The binder covers a mostly helical surface of a bacterial glycosyltransferase, where a run of hydrophobic and charged side chains near the end of the chain lies beside shorter helices and their connecting loops. The binder itself is a three-helix miniprotein of 67 residues.

The target sequence is: VDHPWLANPQGNVLVAAGRLAPWKGFADLIRAVRLLVDGGRDVRLLILGDGPLRAELEAQISVLDLGGNVQLVGYVANPLKYFSRAKVFVLSSFVEGLPNVLVEAMMCGCTPVSTNCPTGPVEVLEGGRFGYLVPVQDSGAMADAIGKALDSPTPKAMLDLAVQPFEETTVINRHFEVLGITGEGGA

The starting binder is: ITREELLALFDRYRERIRRAFGGDDEAARILFRVLISRALRSFEGAEDPDAYAEALVAFLESPNLYR

A model of the two together, with the target as the first chain:
């Protein structure tokens, strides 16, 4: 992907993805970026997706004078091209069932920062073992966690461990188990 | 459904994803893993293996690649 903010591999680029809807908490995340910039960090946030809150979030970015630090990229067909070039993935949601984008970002090498919303993120991160968990709607805690994630990224080996349940062979074998199909019994 | 038939369905689904993301094989592999994981979690509550198989086949043969 040719986004200018991703040109420097050493850059402090944060990425988030999802429908621009109230329960995704992007307003809280944008506020956290304001706090990071106030604290002296040169961070850039790319939000991938679109949705009903686009105009409101653009207005927030303008009011907070974050045009140089936050961009609503719009829908992208392959968000993994962004994840593979970013340092931190942020999930700011109030609620999540299956946090697929969190897993995708970790598979791409992002250090995860997530709210501890019900129920998936705490489970995926094993309570903070593989990344950073913060309370829902707490922009201060989120800013602190993003700062820590930039300073102390999750090692590659730990990200690999976190995504192990989603490995292809593991998942395919699980499908076979549910169907009663074993690897050696089928002949 | 047989093991061979199901493996063929997974292979065709993987290839559909690969073609949709031609030139980015890593992204295609990651998406495949996440999508079949979603299917597993979605269908684990099925009443019996036949209901599970029906749902899984429908998912793998769906013309839409869900994102």
């Amino acid at each position: 992907v040719d986004h200018p903010w991703l040109a420097n591999p050493q850059g402090n680029v944060l990425v988030a993805a999802g429908r621009l809807a109230p329960w995704k908490g992007f307003a809280d995340l944008i506020r956290a970026v304001r706090l990071l910039v106030d604290g002296g960090r040169d961070v850039r946030l790319l939000i991938l997706g679109d949705g009903p809150l686009r105009a409101e979030l653009e207005a927030q970015i303008s009011v907070l004078d974050l045009g140089g630090n936050v961009q609503l990229v719009g829908y992208v067909a392959n968000p993994l091209k962004y994840f593979s070039r970013a340092k931190v993935f942020v999930l700011s949601s109030f609620v999540e069932g299956l946090p697929n984008v969190l897993v995708e970002a970790m598979m791409c090498g992002c250090t995860p920062v997530s709210t501890n919303c019900p129920t998936g993120p705490v489970e995926v991160l094993e309570g903070g073992r593989f990344g950073y968990l913060v309370p829902v709607q707490d922009s201060g805690a989120m800013a602190d966690a993003i700062g820590k994630a930039l300073d102390s990224p999750t090692p590659k080996a730990m990200l690999d461990l976190a995504v192990q349940p989603f490995e292809e062979t593991t998942v395919i074998n699980r499908h076979f188990e549910v169907l009663g199909i074993t690897g050696e019994g089928g002949a | 459904i047989t093991r061979e038939e199901l493996l063929a369905l997974f292979d065709r689904y993987r290839e559909r994803i690969r073609r949709a993301f031609g030139g980015d094989d890593e992204a295609a592999r990651i998406l495949f893993r996440v999508l079949i994981s979603r299917a597993l979690r979605s269908f684990e509550g099925a009443e019996d293996p036949d209901a599970y198989a029906e749902a899984l086949v429908a998912f793998l043969e769906s013309p839409n690649l869900y994102r």

All structures here are computer models of the two proteins together, and every outcome is predicted from them, not measured. Each candidate carries mutations in the binder and is compared with the parent sequence, the best design up to that point.

What happens with P49->K and Y66->N? The proline, in helix 3, rests against target L179, while the tyrosine sits in a loop with no lasting hold on the target. The candidate ranks better and becomes the parent sequence. K49 still meets L179, N66 stays free, and binder S37 loses touch with target V171. These contacts do not explain the gain, and neither mutation can be credited alone.

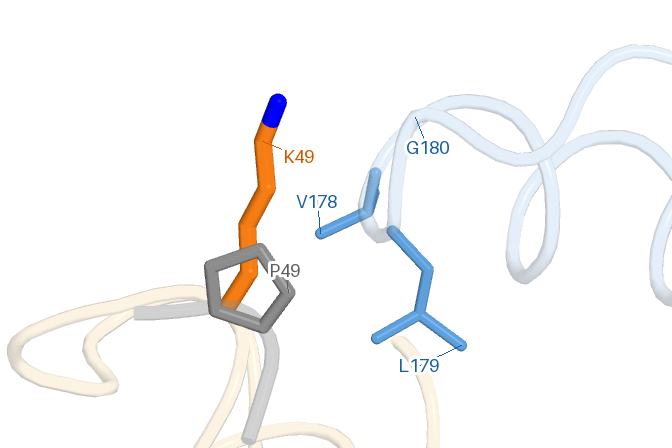
P49->K beside target V178, L179 and G180, with the old side chain gray, the new one orange and target residues blue. In every panel, a dashed line is a polar contact in that particular model; the description keeps to bonds found in a majority of the models.

How does L56->Y fare? This helix 3 leucine leans on target H175. The candidate is a far poorer predicted binder and is dropped. The model finds no reliable placement for it, perhaps because a bulky phenol ring cannot fit where the leucine did.

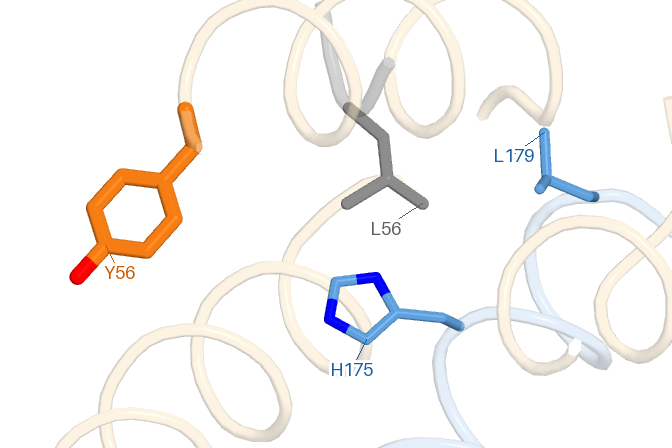
L56->Y, laid onto the parent's pose, near target H175 and L179.

What about R3->Y with Y52->T? In helix 1, R3 lies against target F176, I181 and G183; in helix 3, Y52 hydrogen-bonds to target H175 and covers V178 and L179. The pair ranks far worse, with no dependable binding arrangement. Threonine is probably too short to do the tyrosine's work, but either mutation could be responsible.

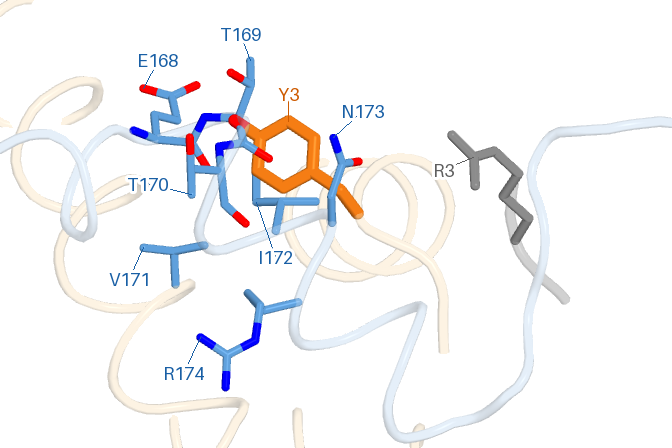
R3->Y, laid onto the parent's pose, with target residues E168 through R174.

And R3->Q on its own? It replaces the same arginine, alongside target F176, I181 and G183. This candidate scores far below the parent sequence and cannot be placed with confidence. Changing R3 is therefore enough for a large predicted loss, possibly because the site needs arginine's reach or charge.

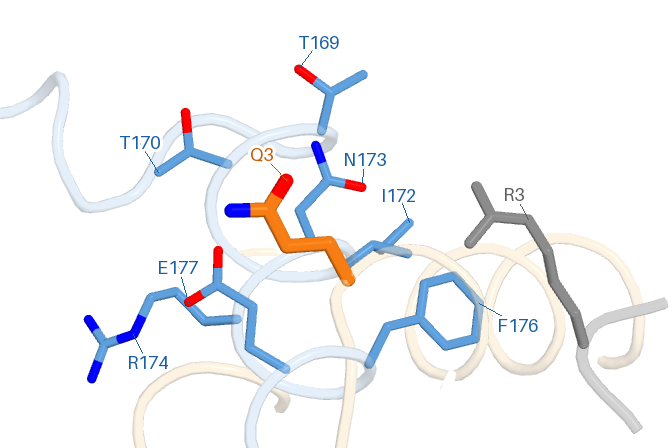
R3->Q, laid onto the parent's pose, near target I172, N173, F176 and E177.

Where does A27->D lead? The alanine, early in helix 2, touches target L80. The candidate comes out ahead in the prediction and is carried forward. D27 keeps that contact, forms a salt bridge with target K81 and hydrogen-bonds to target N78, a bond that binder D24 gives up. Binder R33 also gains a hydrogen bond to the backbone of target F166. The gain probably comes from setting a carboxylate beside both a positive charge and a hydrogen-bond donor.

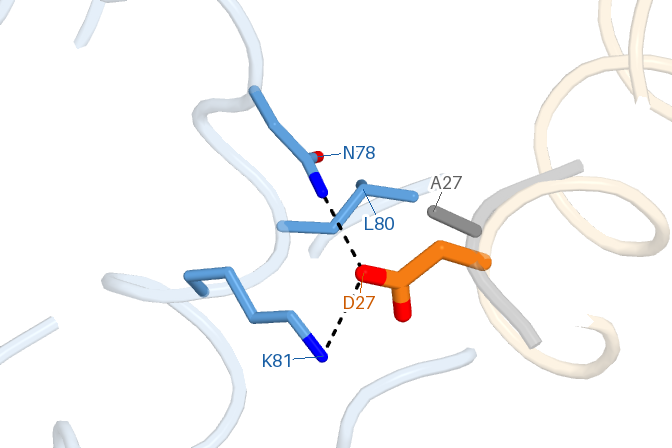
A27->D with target N78, L80 and K81.

What follows from R3->M and I30->L? R3 contacts target F176 and I181 and here hydrogen-bonds to the T182 backbone, while I30 in helix 2 nestles against target L80, E104 and M107. The result is a large predicted loss, and the model settles on no trustworthy complex. Losing the arginine may suffice, as it did with glutamine, so little can be concluded about L30.

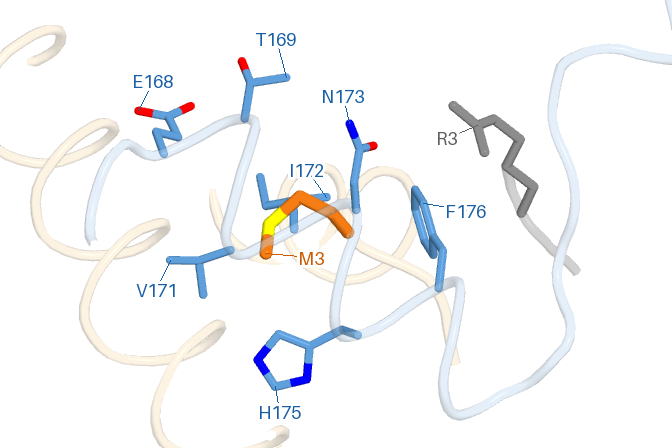
R3->M, laid onto the parent's pose, near target I172, N173, H175 and F176.

What does S37->V do? The serine, in helix 2, sits against target F166. The candidate ranks far worse. Valine reaches both F166 and target V171, and binder F32 picks up target I172, but binder D24 and D27 lose their salt bridges to target K81, and binder V34 leaves target V103. A branched side chain may crowd this spot and nudge the helix away from its other partners.

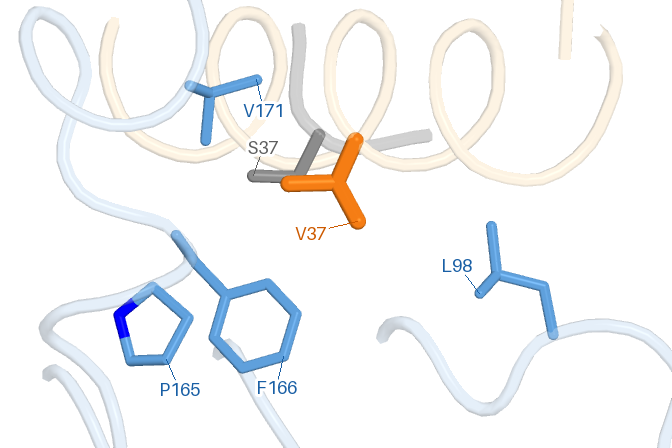
S37->V among target L98, P165, F166 and V171.

How do F21->L and L35->S compare? F21 in helix 1 touches target N78, and L35 in helix 2 has no regular target partner. This candidate is a better predicted binder and takes over as the parent sequence. L21 still meets N78, and S35 makes no persistent contact. Elsewhere, binder L31 now reaches target L80 and E104, and F32 replaces I36 against target I172. The smaller side chains may let helix 2 settle differently, though their separate contributions are unknown.

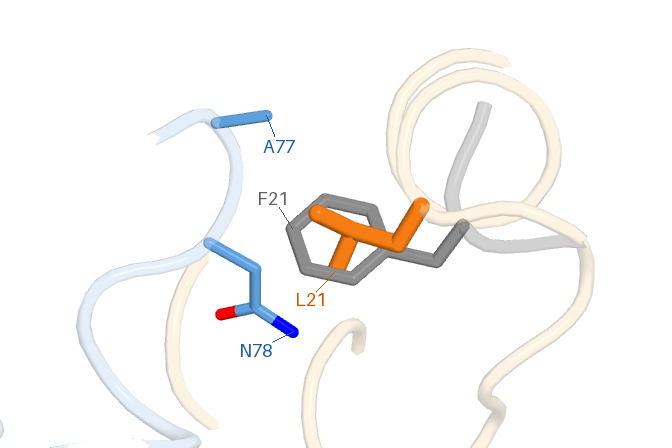
F21->L next to target A77 and N78.

What comes of S37->A? In the current parent sequence, the serine touches target F166 and V171. The prediction is about level, so serine stays. Alanine keeps both contacts, although binder F32 loses target I172. Taken with the valine result, this suggests that small size matters more here than the hydroxyl.

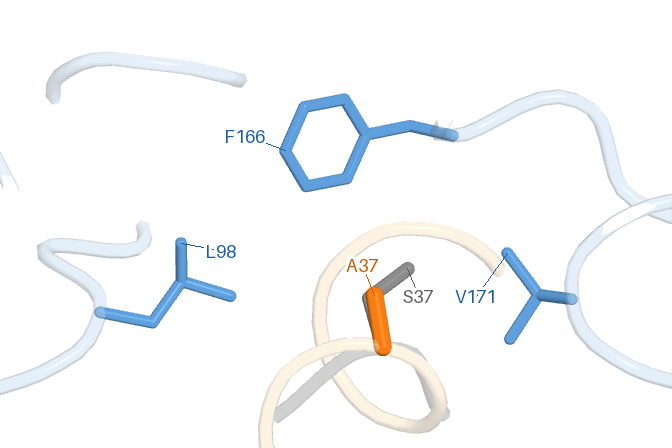
S37->A with target L98, F166 and V171.

What about R14->K together with L31->R? R14 in helix 1 forms a salt bridge with target E168, and L31 in helix 2 lies against target L80 and E104. The candidate comes out far behind in the prediction. K14 keeps the bridge, but R31 retains only L80, and the binder moves on the target. Binder R38 gains a bridge to E104, while L21 and D27 lose their links to target N78, and D24 its bridge to target K81. A long, charged residue at 31 plausibly disturbs a snug hydrophobic contact.

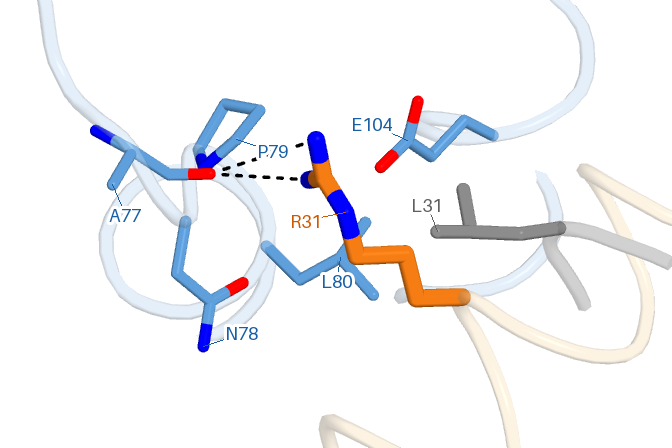
L31->R near target N78, L80 and E104.

How does the pairing of F10->I and L56->E turn out? F10 in helix 1 covers target I172 and H175, and L56 meets the same histidine from helix 3. It scores far below the parent sequence. I10 touches only I172, while E56 stays against H175 and adds a hydrogen bond to it. That bond may not repay the loss of hydrophobic cover around the histidine, but the two mutations' effects cannot be separated.

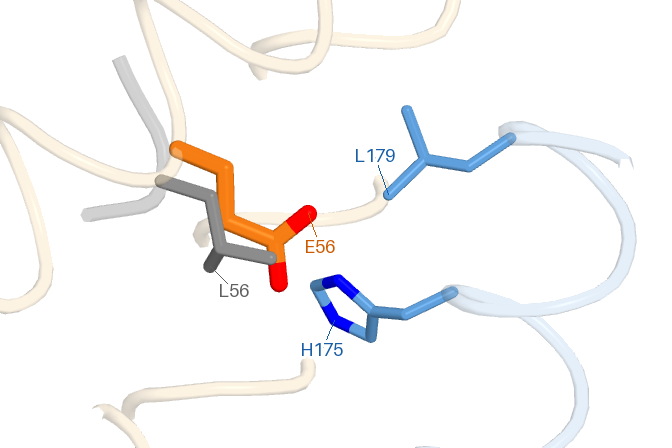
L56->E beside target H175 and L179.

What if R14->K is combined with S37->A? The arginine pairs with target E168, and the serine adjoins target F166 and V171. The ranking is essentially unchanged, and neither mutation is kept. Lysine and alanine preserve those contacts. Since lysine is tolerated here, L31->R is the likelier cause of the earlier loss.

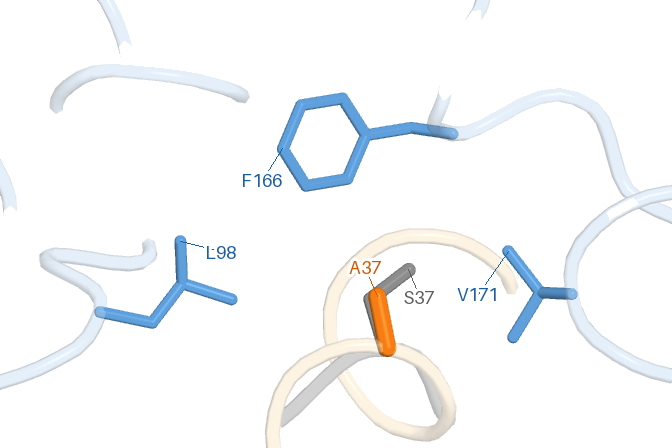
S37->A, in the double mutant, with target L98, F166 and V171.

What is the effect of R38->G and R41->V? Both are in helix 2, where R38 touches target N100, and R41 touches target L98 and forms a salt bridge with E123. The candidate ranks about the same and is not adopted. G38 only grazes L98 and N100, and V41 only grazes L98. These arginine contacts apparently contribute little, even the salt bridge.

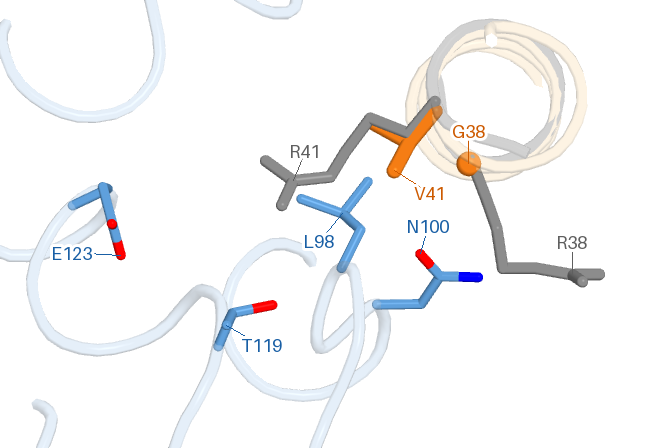
R41->V and R38->G near target L98, N100, T119 and E123.

Where do D27->E and R38->S land? D27 engages target N78, L80 and K81, and R38 rests on target N100. There is no clear predicted gain or loss, so the parent sequence stands. Glutamate keeps the hydrogen bond and salt bridge, while S38 just brushes target L98 and N100. Position 27 seems to accept a carboxylate of either length.

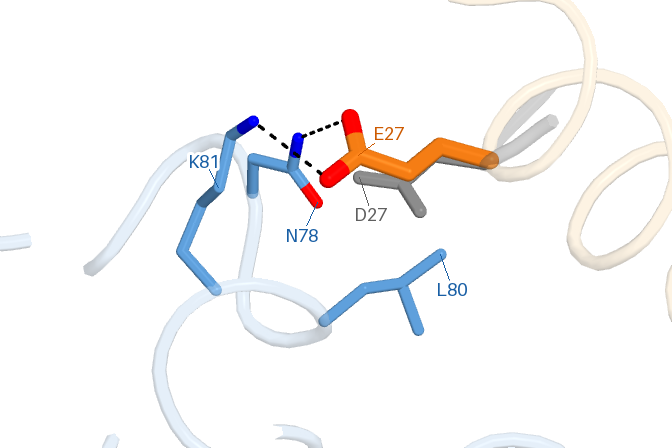
D27->E with target N78, L80 and K81.

What do I30->W and F32->R bring? In helix 2, I30 fits against target L80, E104 and M107, and F32 against target E168 and I172. The candidate is a far poorer predicted binder, with no credible docked position. Tryptophan may be too large, or arginine a poor substitute for the ring beside I172; either could account for it.

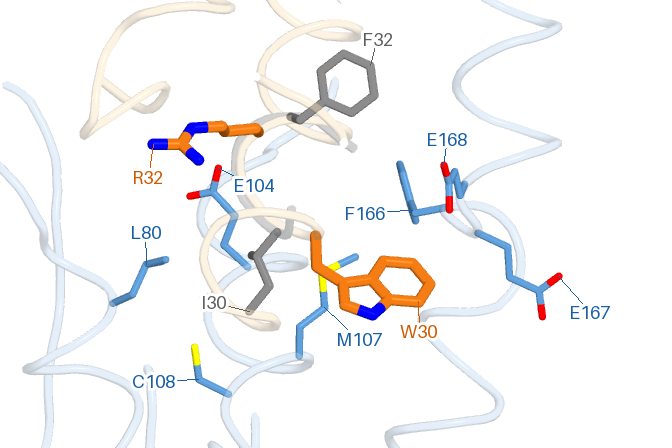
I30->W and F32->R near target L80, E104, M107 and E168.

How does R14->K fare alongside V34->A? R14 bridges to target E168, and V34 in helix 2 contacts target N100, V103, E104 and M107. The prediction roughly matches that of the parent sequence, which is retained. K14 again holds the bridge, and A34 keeps N100 and E104 but lets go of V103 and M107. Those lost contacts appear dispensable.

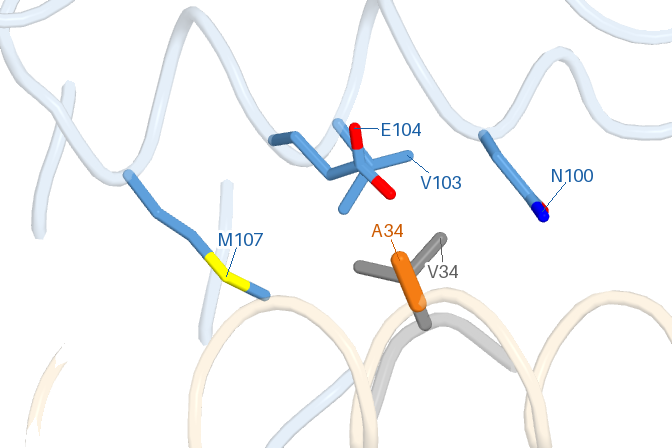
V34->A among target N100, V103, E104 and M107.

What does E26->R change? This helix 2 glutamate has no consistent contact with the target. The candidate scores about level and is not carried forward. Arginine merely skims target S84, M107 and C108, so the charge reversal probably lies too near the rim to matter.

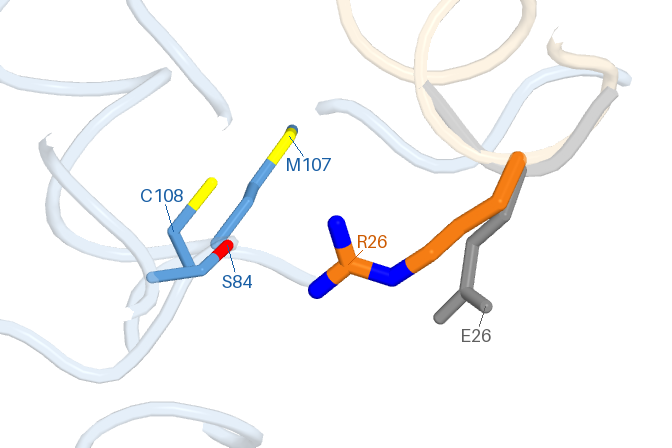
E26->R near target S84, M107 and C108.

The best design overall carries F21->L, A27->D, L35->S, P49->K and Y66->N. It ranks far better than the starting binder, and its interface is predicted with confidence.

Its sequence is: ITREELLALFDRYRERIRRALGGDDEDARILFRVSISRALRSFEGAEDKDAYAEALVAFLESPNLNR

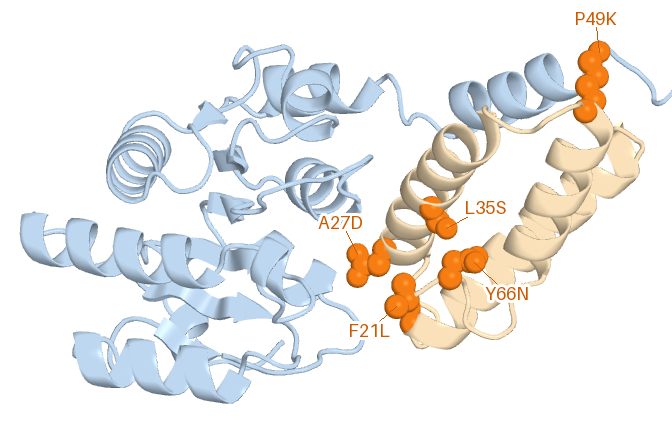
The final complex, with the target pale blue, the binder pale orange and side chains that differ from the start as orange spheres.

On this target, the predictions favor arginine at binder position 3, beside target F176 and I181, and an acidic residue at 27, facing target N78 and K81. They favor a small serine or alanine at 37, against target F166 and V171, and leucine at 56, against target H175. Either arginine or lysine serves at 14, opposite target E168.

The best model also keeps binder F10 and Y52 around target H175, I30 and L31 on target L80, and F32 beside target I172. Retaining these largely hydrophobic side chains is the safer choice, though each was changed only alongside another mutation. Binder positions 26, 34, 38 and 41 appear more forgiving. The predictions weigh against replacing R3, putting a branched residue at 37 or a bulky ring at 56 and, less certainly, bringing charge into the hydrophobic contacts at 31, 32 and 56.